Comparing substitutions in a minibinder against a DinB-like protein

The target was a DinB-like domain-containing protein from Actinomycetes.

Target sequence: MPIEPDTKDWTWVLHERCPECGFDPLEVDRDDLGRRIRHAAAAMHQRLHGEAVAERPDDATWSPLEYAAHVRDVCGVMETRLHQLLHEDDPEFANWDQDRAAVDGDYASQDPEHVAAALDLAAASLANAADAVPTDAWDRTGRRSNGSVFTVRTLLEYALHDLEHHAFDVTRAR

Starting binder sequence: GKEELEKIMKEKAEELAEEAQLDPPKFYNDLLEFAVELYEKEGYDAADLEELVAEQEHIFFEEYIQ

Folding the sequences together gives this model.
């Protein structure tokens, strides 16, 4: 069963500390992105070995399993966009409808052990790609179809926030 | 071992790249699913799989998208 769509534009987190999870764009060291990506994914993976992983805490909030599947797919989407930024001149990429992806993929019914393994591999792939960003490429730009402008740096910061925010959600949620 | 895994991943990635054409999300998802199957059903090392997935995605962008 779908939850209500999240239509908020989360790019504000690239300019302000997130009041919910504490993510602060001013404290992000680009050399630390890969490590932080892996760390957030590991925390979510560990949560999937816990209890009630397929249970939603309320009608408006995904289960830990659904959030883990979401983060798995975020890693893939963001790695694709990262490669576009690195190899194309100011590319435009489509907005990704994360709520539709969750329904179409039937996240709620996926196997927790499979999701955990896929999350580890997807996060490692994104982290490796972040570690491989050439020194002179961090300011390369691209645009989401809704008008949001990203650089390699801010794209990876945006991705990192999504991972750390949801790792925070699933590790403290009851 | 790892040398055998490298060959398996390379061959599968080439097949998936042809099937995905210019659809990078499809390539990535299919490669990831294959790696998870190798982990779950064949017992290959997760760290090796993580490394090889990243390598094949990078190759895909260089050879098929660029």
């Amino acid at each position: 069963m779908p939850i209500e769509p999240d239509t908020k534009d989360w790019t504000w987190v690239l300019h302000e500390r997130c009041p919910e999870c504490g993510f602060d764009p001013l404290e992000v060291d680009r050399d630390d992105l890969g490590r932080r990506i892996r760390h957030a994914a590991a925390a979510m993976h560990q949560r999937l070995h816990g209890e009630a992983v397929a249970e939603r805490p309320d009608d408006a909030t995904w289960s830990p399993l659904e959030y883990a599947a979401h983060v798995r797919d975020v890693c893939g989407v963001m790695e694709t966009r990262l490669h576009q930024l690195l190899h194309e001149d100011d590319p435009e990429f489509a907005n990704w409808d994360q709520d539709r992806a969750a329904v179409d993929g039937d996240y709620a019914s996926q196997d927790p052990e499979h999701v955990a393994a896929a999350l580890d591999l997807a996060a490692a792939s994104l982290a490796n790609a972040a570690d491989a960003v050439p020194t002179d490429a961090w300011d390369r730009t691209g645009r989401r179809s809704n008008g949001s402008v990203f650089t390699v740096r801010t794209l990876l910061e945006y991705a990192l926030h999504d991972l750390e925010h949801h790792a925070f959600d699933v590790t403290r949620a009851r | 071992g790892k040398e055998e895994l490298e060959k398996i991943m390379k061959e599968k990635a080439e097949e998936l790249a042809e099937e995905a054409q210019l659809d990078p999300p499809k390539f990535y998802n299919d490669l990831l699913e294959f790696a998870v199957e190798l982990y779950e059903k064949e017992g290959y090392d997760a760290a090796d799989l993580e490394e090889l997935v990243a390598e094949q995605e990078h190759i895909f962008f260089e050879e098929y998208i660029q």

All structures and binding effects described here were computed, not measured.

Round 1 placed Glu33Lys in the binder's second helix, and the variant showed reduced predicted binding. The substitution reversed a charge, but neither this variant nor the starting design could be placed reliably on the target, so no contact explained the result. The starting design remained the baseline, the best design so far and the one on which each new substitution was made.

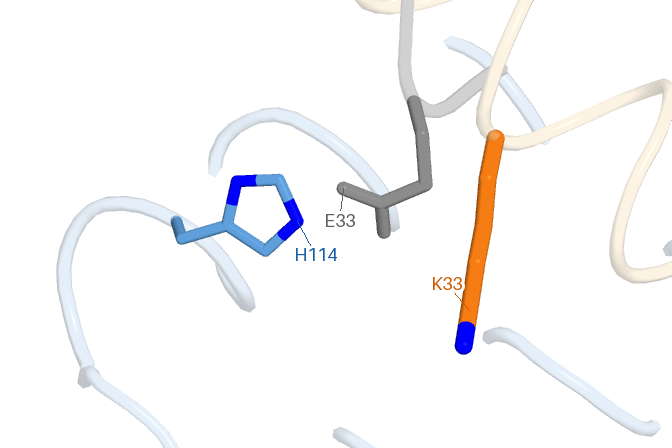
Glu33Lys, with the old side chain in gray, the new one in orange and target His114 in blue. Here and below, any dashes link polar atoms that lie close in one sampled model; the text goes by what most predictions agree on, which may be fewer bonds.

Round 2 introduced Phe61Gln into the binder's third helix, and binding was predicted to weaken. A polar amide replaced an aromatic ring, which may have removed useful nonpolar surface, although the binding geometry was too uncertain to tell. Phe61 stayed.

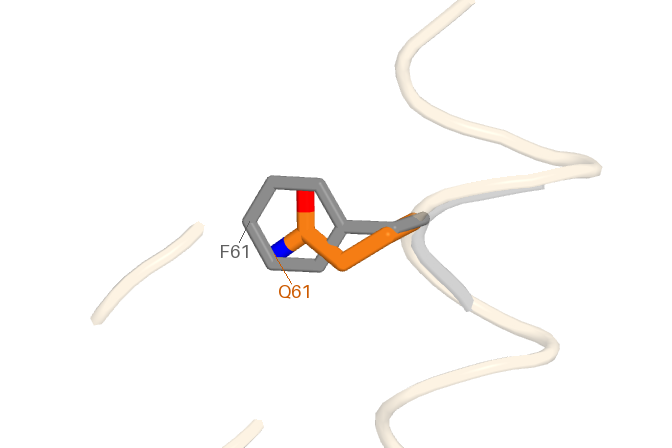
Phe61Gln, with the old binder laid onto the new pose and no target residue near enough to draw.

In round 3, the Glu50Arg variant was a weaker predicted binder than the baseline. This third-helix position went from a negative side chain to a longer, positive one. With no dependable model of the complex, the cause was unclear, and the substitution was dropped.

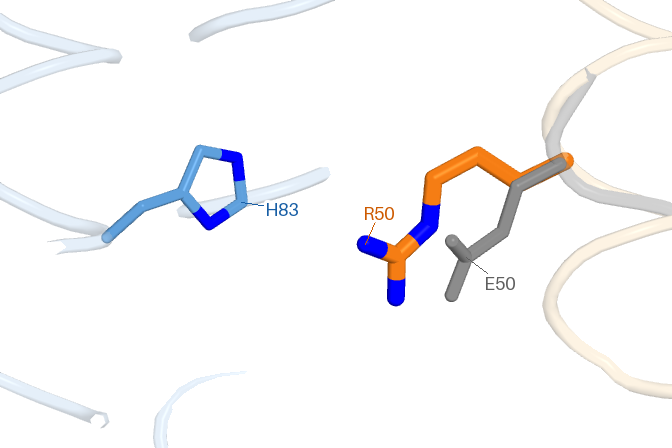
Glu50Arg and target His83, with the old binder laid onto the new pose.

With Tyr28Ser installed in the second helix in round 4, the binder was predicted to be about equivalent. Serine kept a hydroxyl group while giving up the large ring, and the binder's placement remained unresolved. The baseline retained Tyr28.

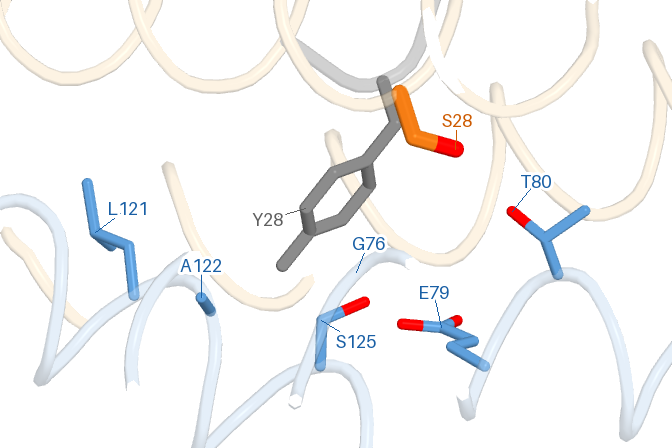
Tyr28Ser among target Gly76, Glu79, Thr80, Leu121, Ala122 and Ser125.

The Glu40Asp variant of round 5 showed reduced binding in the prediction. Aspartate preserved the negative charge at this second-helix position but shortened its reach by one carbon. Again there were no trustworthy contacts to interpret, and the baseline stood.

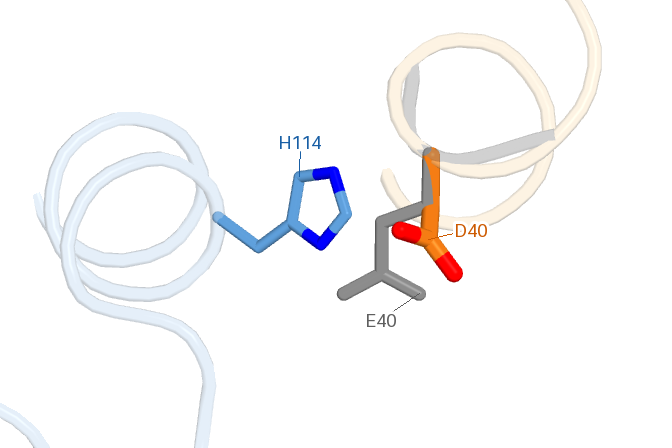
Glu40Asp and target His114, with the old binder superimposed on the new pose.

When Pro25Gln was introduced in round 6, predicted binding improved greatly. The binder now took up a well-defined position, with Gln25 in its second helix resting against target Val77 and hydrogen bonding to target Thr80. Proline has no hydrogen-bonding side chain and constrains the backbone, so glutamine may have helped through both its amide and its greater freedom. This variant became the baseline.

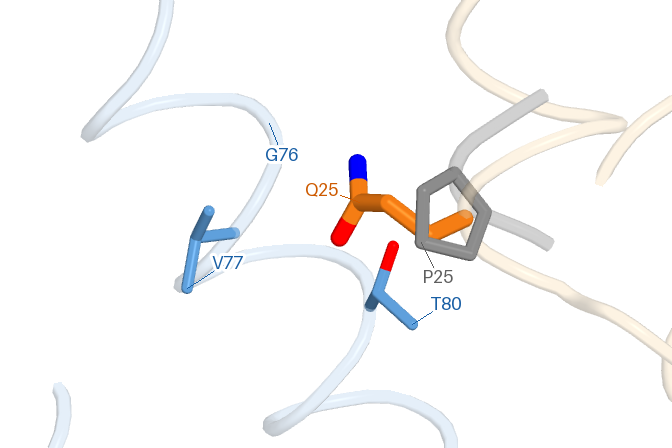
Pro25Gln beside target Gly76, Val77 and Thr80.

In round 7, the Phe61Gly variant was a far weaker predicted binder than the baseline. The binder's Phe61 ring had lain against target His83, and without it the complex could no longer be modelled reliably. Glycine offers no side chain and tends to destabilize helices. Since glutamine had also fared worse here, the ring itself probably mattered, and it was kept.

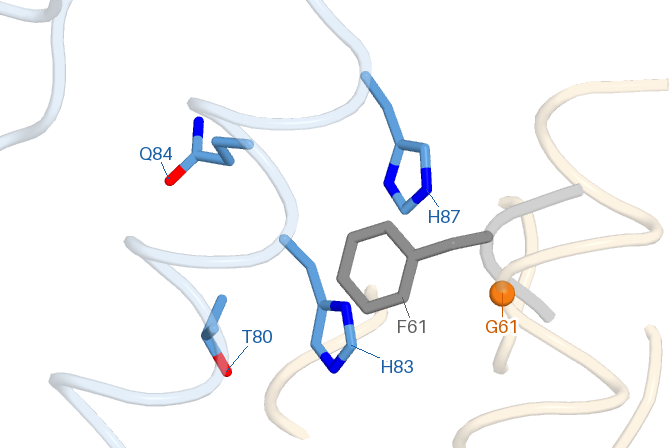
Phe61Gly facing target Thr80, His83, Gln84 and His87.

With Glu33Gln and Glu62Leu installed in round 8, the binder was predicted to be inferior. Binder Glu33 had hydrogen bonded to target His114, which glutamine only grazed. Position 62, in the binder's third helix, hardly reached target His87 with either side chain. The lost bond was the likelier cause, consistent with the earlier lysine result, but the paired substitutions could not be separated. Neither was retained.

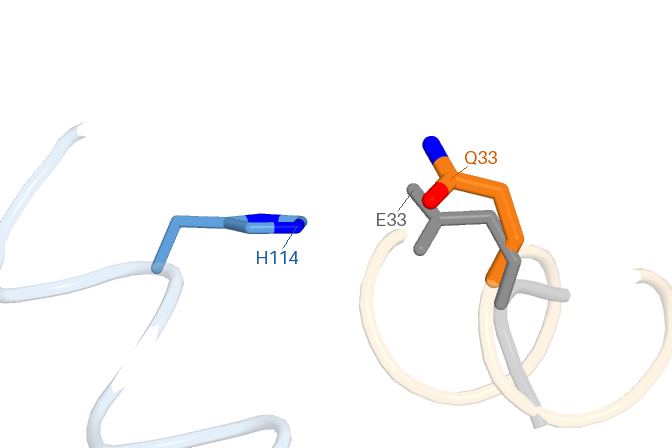
Glu33Gln next to target His114.

The Glu50Asn variant of round 9 showed improved predicted binding. Binder Glu50 had formed a salt bridge with target Arg38. Asparagine instead hydrogen bonded to the backbone of target Leu121, while staying against target Ala124. Elsewhere, binder Gln25 gained a hydrogen bond to the backbone of target Gly76, binder Tyr28 gained bonds to target Glu79 and Ser125, and binder Glu57 lost its bond to that serine. A shorter, neutral residue may have let the helices settle together better, outweighing the salt bridge. Asn50 joined the baseline.

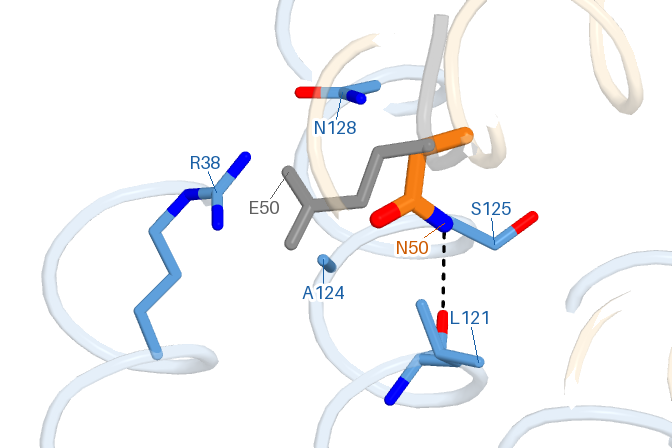
Glu50Asn with target Arg38, Leu121, Ala124, Ser125 and Asn128.

Round 10 introduced Pro24Ser and Glu62Leu, and computed binding weakened. Pro24, early in the binder's second helix, had pressed against target Thr80, whereas serine scarcely met it. Binder Asn50 also lost its bond to the target backbone, and binder position 62 remained marginal to target His87. Loss of the proline ring was a plausible cause, though Leu62 had now appeared in both weaker pairs and could have contributed. The baseline was unchanged.

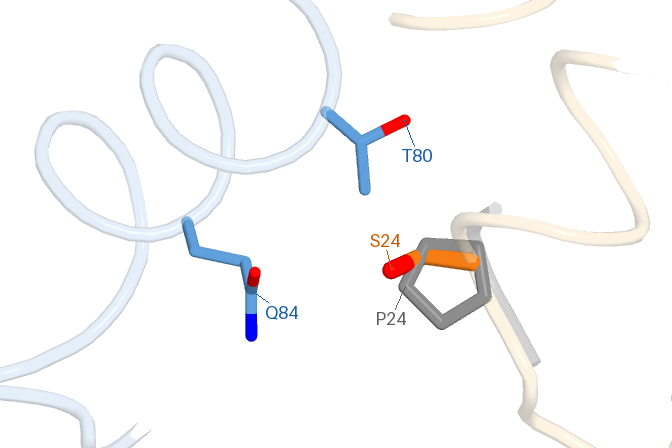
Pro24Ser near target Thr80 and Gln84.

In round 11, the Val36Ala variant was a much weaker binder by prediction. Val36, in the binder's second helix, had nestled among target His114, Ala118 and Leu121, while alanine contacted target Ala117 and Ala118. Binder Gln25 and Asn50 lost their bonds to the target backbone, and binder Glu40 came away from target Ala117. Alanine was probably too small for this space, with consequences across the interface. Val36 stayed.

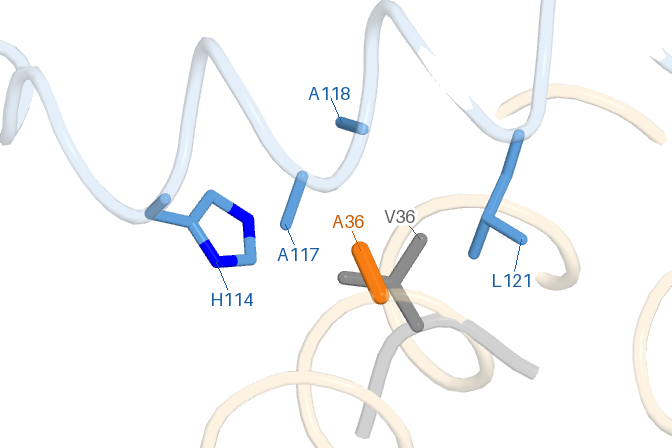
Val36Ala amid target His114, Ala117, Ala118 and Leu121.

With Glu57Thr installed in round 12, the binder was predicted to be markedly inferior. Glu57, in the binder's third helix, had touched target Glu79 and His83 and hydrogen bonded to the histidine. Threonine removed a close approach of negative charges but kept only the packing against target His83. Hydrogen bonds from binder Gln25, Tyr28 and Asn50 were also lost, although binder Glu62 gained one to target His87. Glutamate's reach apparently outweighed any repulsion, and it was retained.

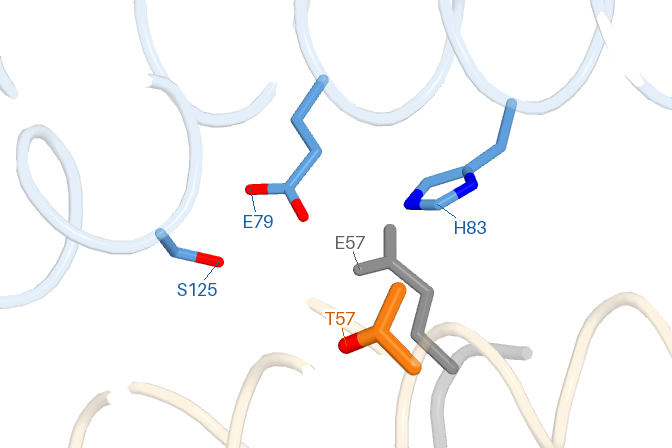
Glu57Thr with target Glu79, His83 and Ser125.

Round 13 combined Glu40Leu and Asn50Ala, and the variant showed improved modelled binding. Binder Leu40 gave up glutamate's hydrogen bond to target His114 but extended its packing from target His114 and Ala117 to Glu113. Binder Ala50 stayed against target Ala124, losing the bond to target Leu121 while its backbone bonded to target Asn128. Binder Val53 and Ala54 closed onto target Ser125, whereas binder Tyr28 lost its hydrogen bonds. Closer nonpolar contact seemed to compensate for the polar losses, though neither substitution could be credited alone. Both were carried forward.

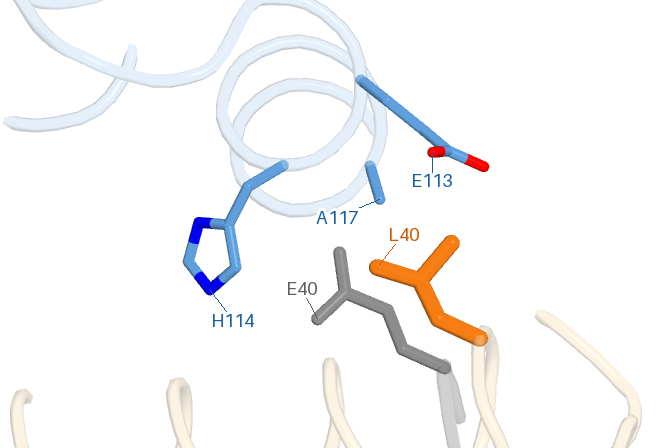
Glu40Leu against target Glu113, His114 and Ala117.

When Tyr39His was introduced in round 14, predicted binding stayed about the same. Tyr39, in the binder's second helix, had leaned on target Ala117, while histidine only brushed target Ala117 and Leu121. Binder His58 also lost contact with target His83. These contacts seemed to contribute little, and the baseline kept tyrosine.

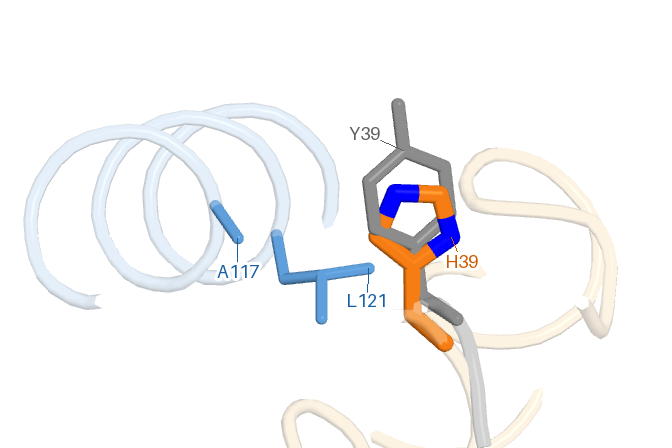
Tyr39His near target Ala117 and Leu121.

In round 15, the variant carrying Val53Ile and Ala54Glu was a stronger predicted binder than the baseline. Both sat in the binder's third helix, where isoleucine met target Ser125 as valine had. Binder Glu54 kept the backbone hydrogen bond to that serine, shifted its packing to target Asn128 and Ala129, and hydrogen bonded to target His83. It also approached the like charge of target Glu79, while binder Tyr28 and Val36 lost contact with target Glu79 and Leu121, respectively. Linking the target's helices may have helped, but so may isoleucine's extra bulk. Both substitutions entered the baseline.

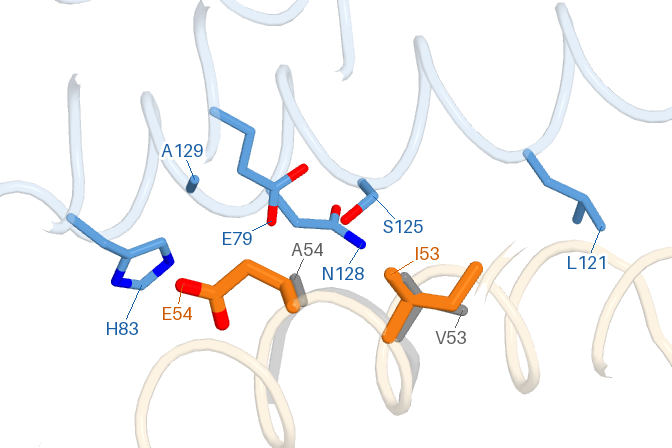
Ala54Glu and Val53Ile with target Glu79, His83, Leu121, Ser125, Asn128 and Ala129.

With Val36Trp installed in round 16, the binder was predicted to be far inferior. Tryptophan touched target His114, Ala117 and Ala118, just as valine had. However, binder Glu33 lost its bond to target His114, binder Leu40 left target Glu113, and binder Glu57 moved near the negative charge of target Glu79. The bulky ring probably displaced its neighbours. Taken with alanine, this suggested a narrow size preference, and valine stayed.

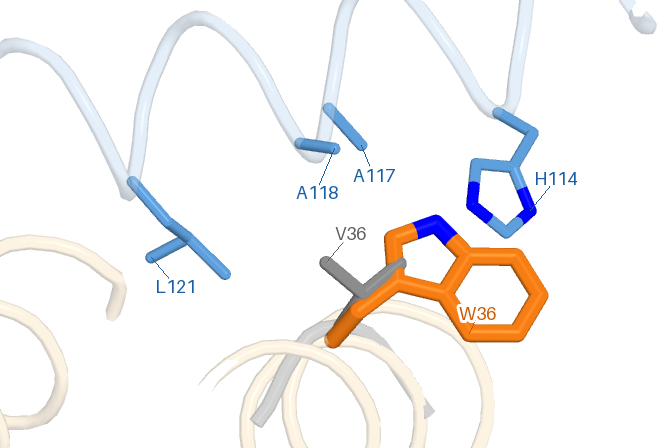
Val36Trp among target His114, Ala117, Ala118 and Leu121.

Round 17 paired Pro24Leu with Leu32Tyr, and the variant showed sharply reduced predicted binding. Leu32, in the binder's second helix, had rested on target Leu121 and Ala122. Tyrosine kept those contacts, and both touched target Ala118 and bonded to its backbone. Yet binder Leu24 hardly reached target Thr80, binder Gln25 lost its hold on target Gly76 and Val77, and binder Val36 left target Ala117. Either substitution might have shifted the helix, so a local gain in contacts was no guarantee of a better fit. Both were discarded.

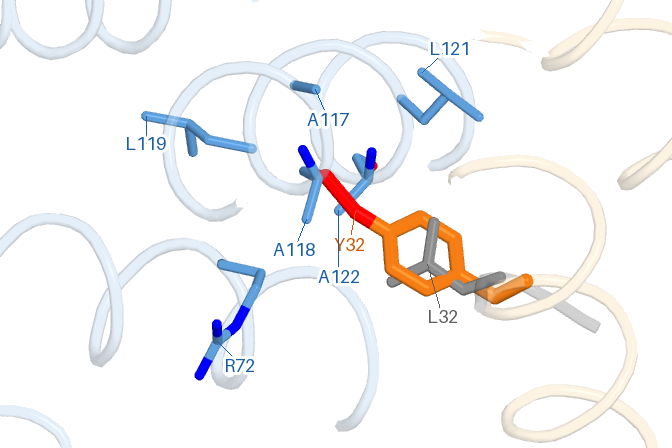
Leu32Tyr with target Arg72, Ala117, Ala118, Leu119, Leu121 and Ala122.

Round 18 introduced Pro24Leu and Leu40Lys, and binding was expected to weaken. This time binder Leu24 preserved the contact with target Thr80. Binder Lys40 touched target Ala117 but lost leucine's contacts with target Glu113 and His114. Farther away, binder Glu57 lost a hydrogen bond to target Thr80 and approached target Glu79. Poorer packing by lysine was a reasonable explanation, although the pairing left it unproven. The baseline stood.

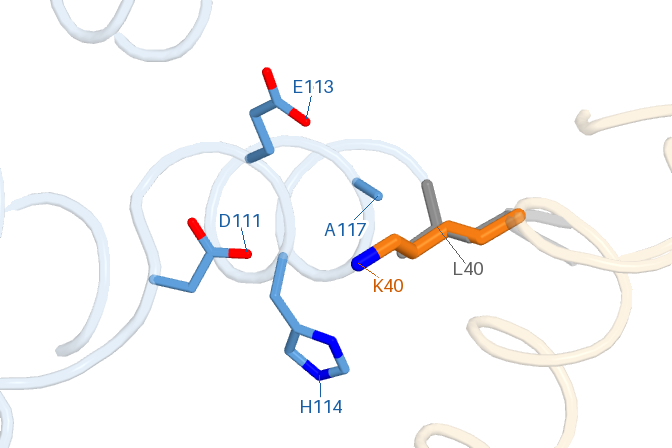
Leu40Lys near target Asp111, Glu113, His114 and Ala117.

In round 19, the Glu54Thr variant was essentially no different from the baseline in predicted binding. Threonine preserved the bonds to target His83 and Ser125 and the contact with target Asn128. It lost target Ala129 but replaced the charge conflict at target Glu79 with a hydrogen bond. These effects may have balanced, suggesting that a negative charge was unnecessary here. The binder kept Glu54.

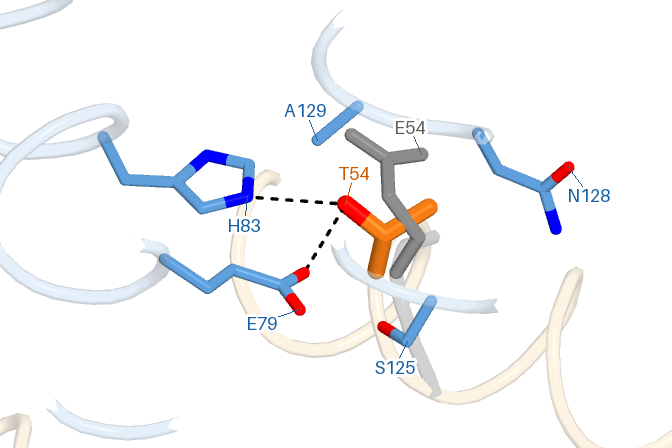
Glu54Thr with target Glu79, His83, Ser125, Asn128 and Ala129.

The best design overall was that of round 15, which differed from the start by Pro25Gln, Glu40Leu, Glu50Ala, Val53Ile and Ala54Glu. It was predicted to bind far better than the starting design, with a confidently modelled interface.

Best binder sequence: GKEELEKIMKEKAEELAEEAQLDPQKFYNDLLEFAVELYLKEGYDAADLAELIEEQEHIFFEEYIQ

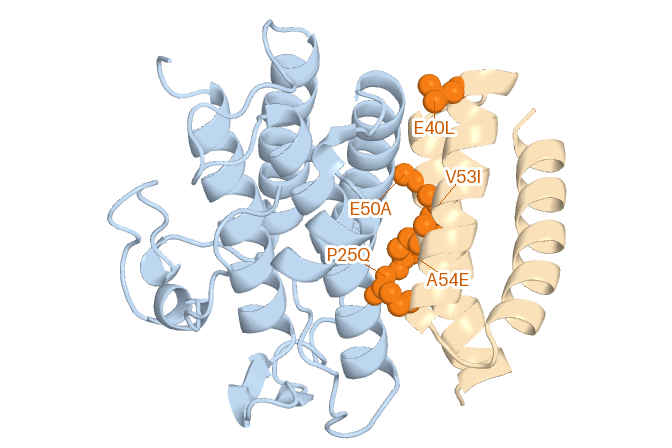
The whole complex, with the target in pale blue, the binder in pale orange and side chains that differ from the start as orange spheres.

The predictions favored a binder whose second and third helices lay across the target's helical surfaces from Gly76 to His87 and from Glu113 to Ala129. On the binder's second helix, they favored glutamine at 25 for hydrogen bonding to target Gly76 and Thr80, and a medium-sized nonpolar residue, valine, at 36 against target His114, Ala117 and Ala118. Less direct evidence, mostly from paired substitutions, supported binder Pro24, leucines at 32 and 40, and Glu33 as a partner for target His114.

On the binder's third helix, the predictions favored a small neutral residue at 50, and isoleucine at 53 together with a residue at 54 able to hydrogen bond to target His83. That histidine also engaged the binder's long polar Glu57 and aromatic Phe61, both of which were costly to replace. Binder position 39 tolerated histidine. The changes to avoid in the binder were proline at 25, a much smaller or larger residue at 36, shortening 57 and removing the ring at 61, and every variant with a positive charge at 33, 40 or 50 was also predicted to bind more weakly.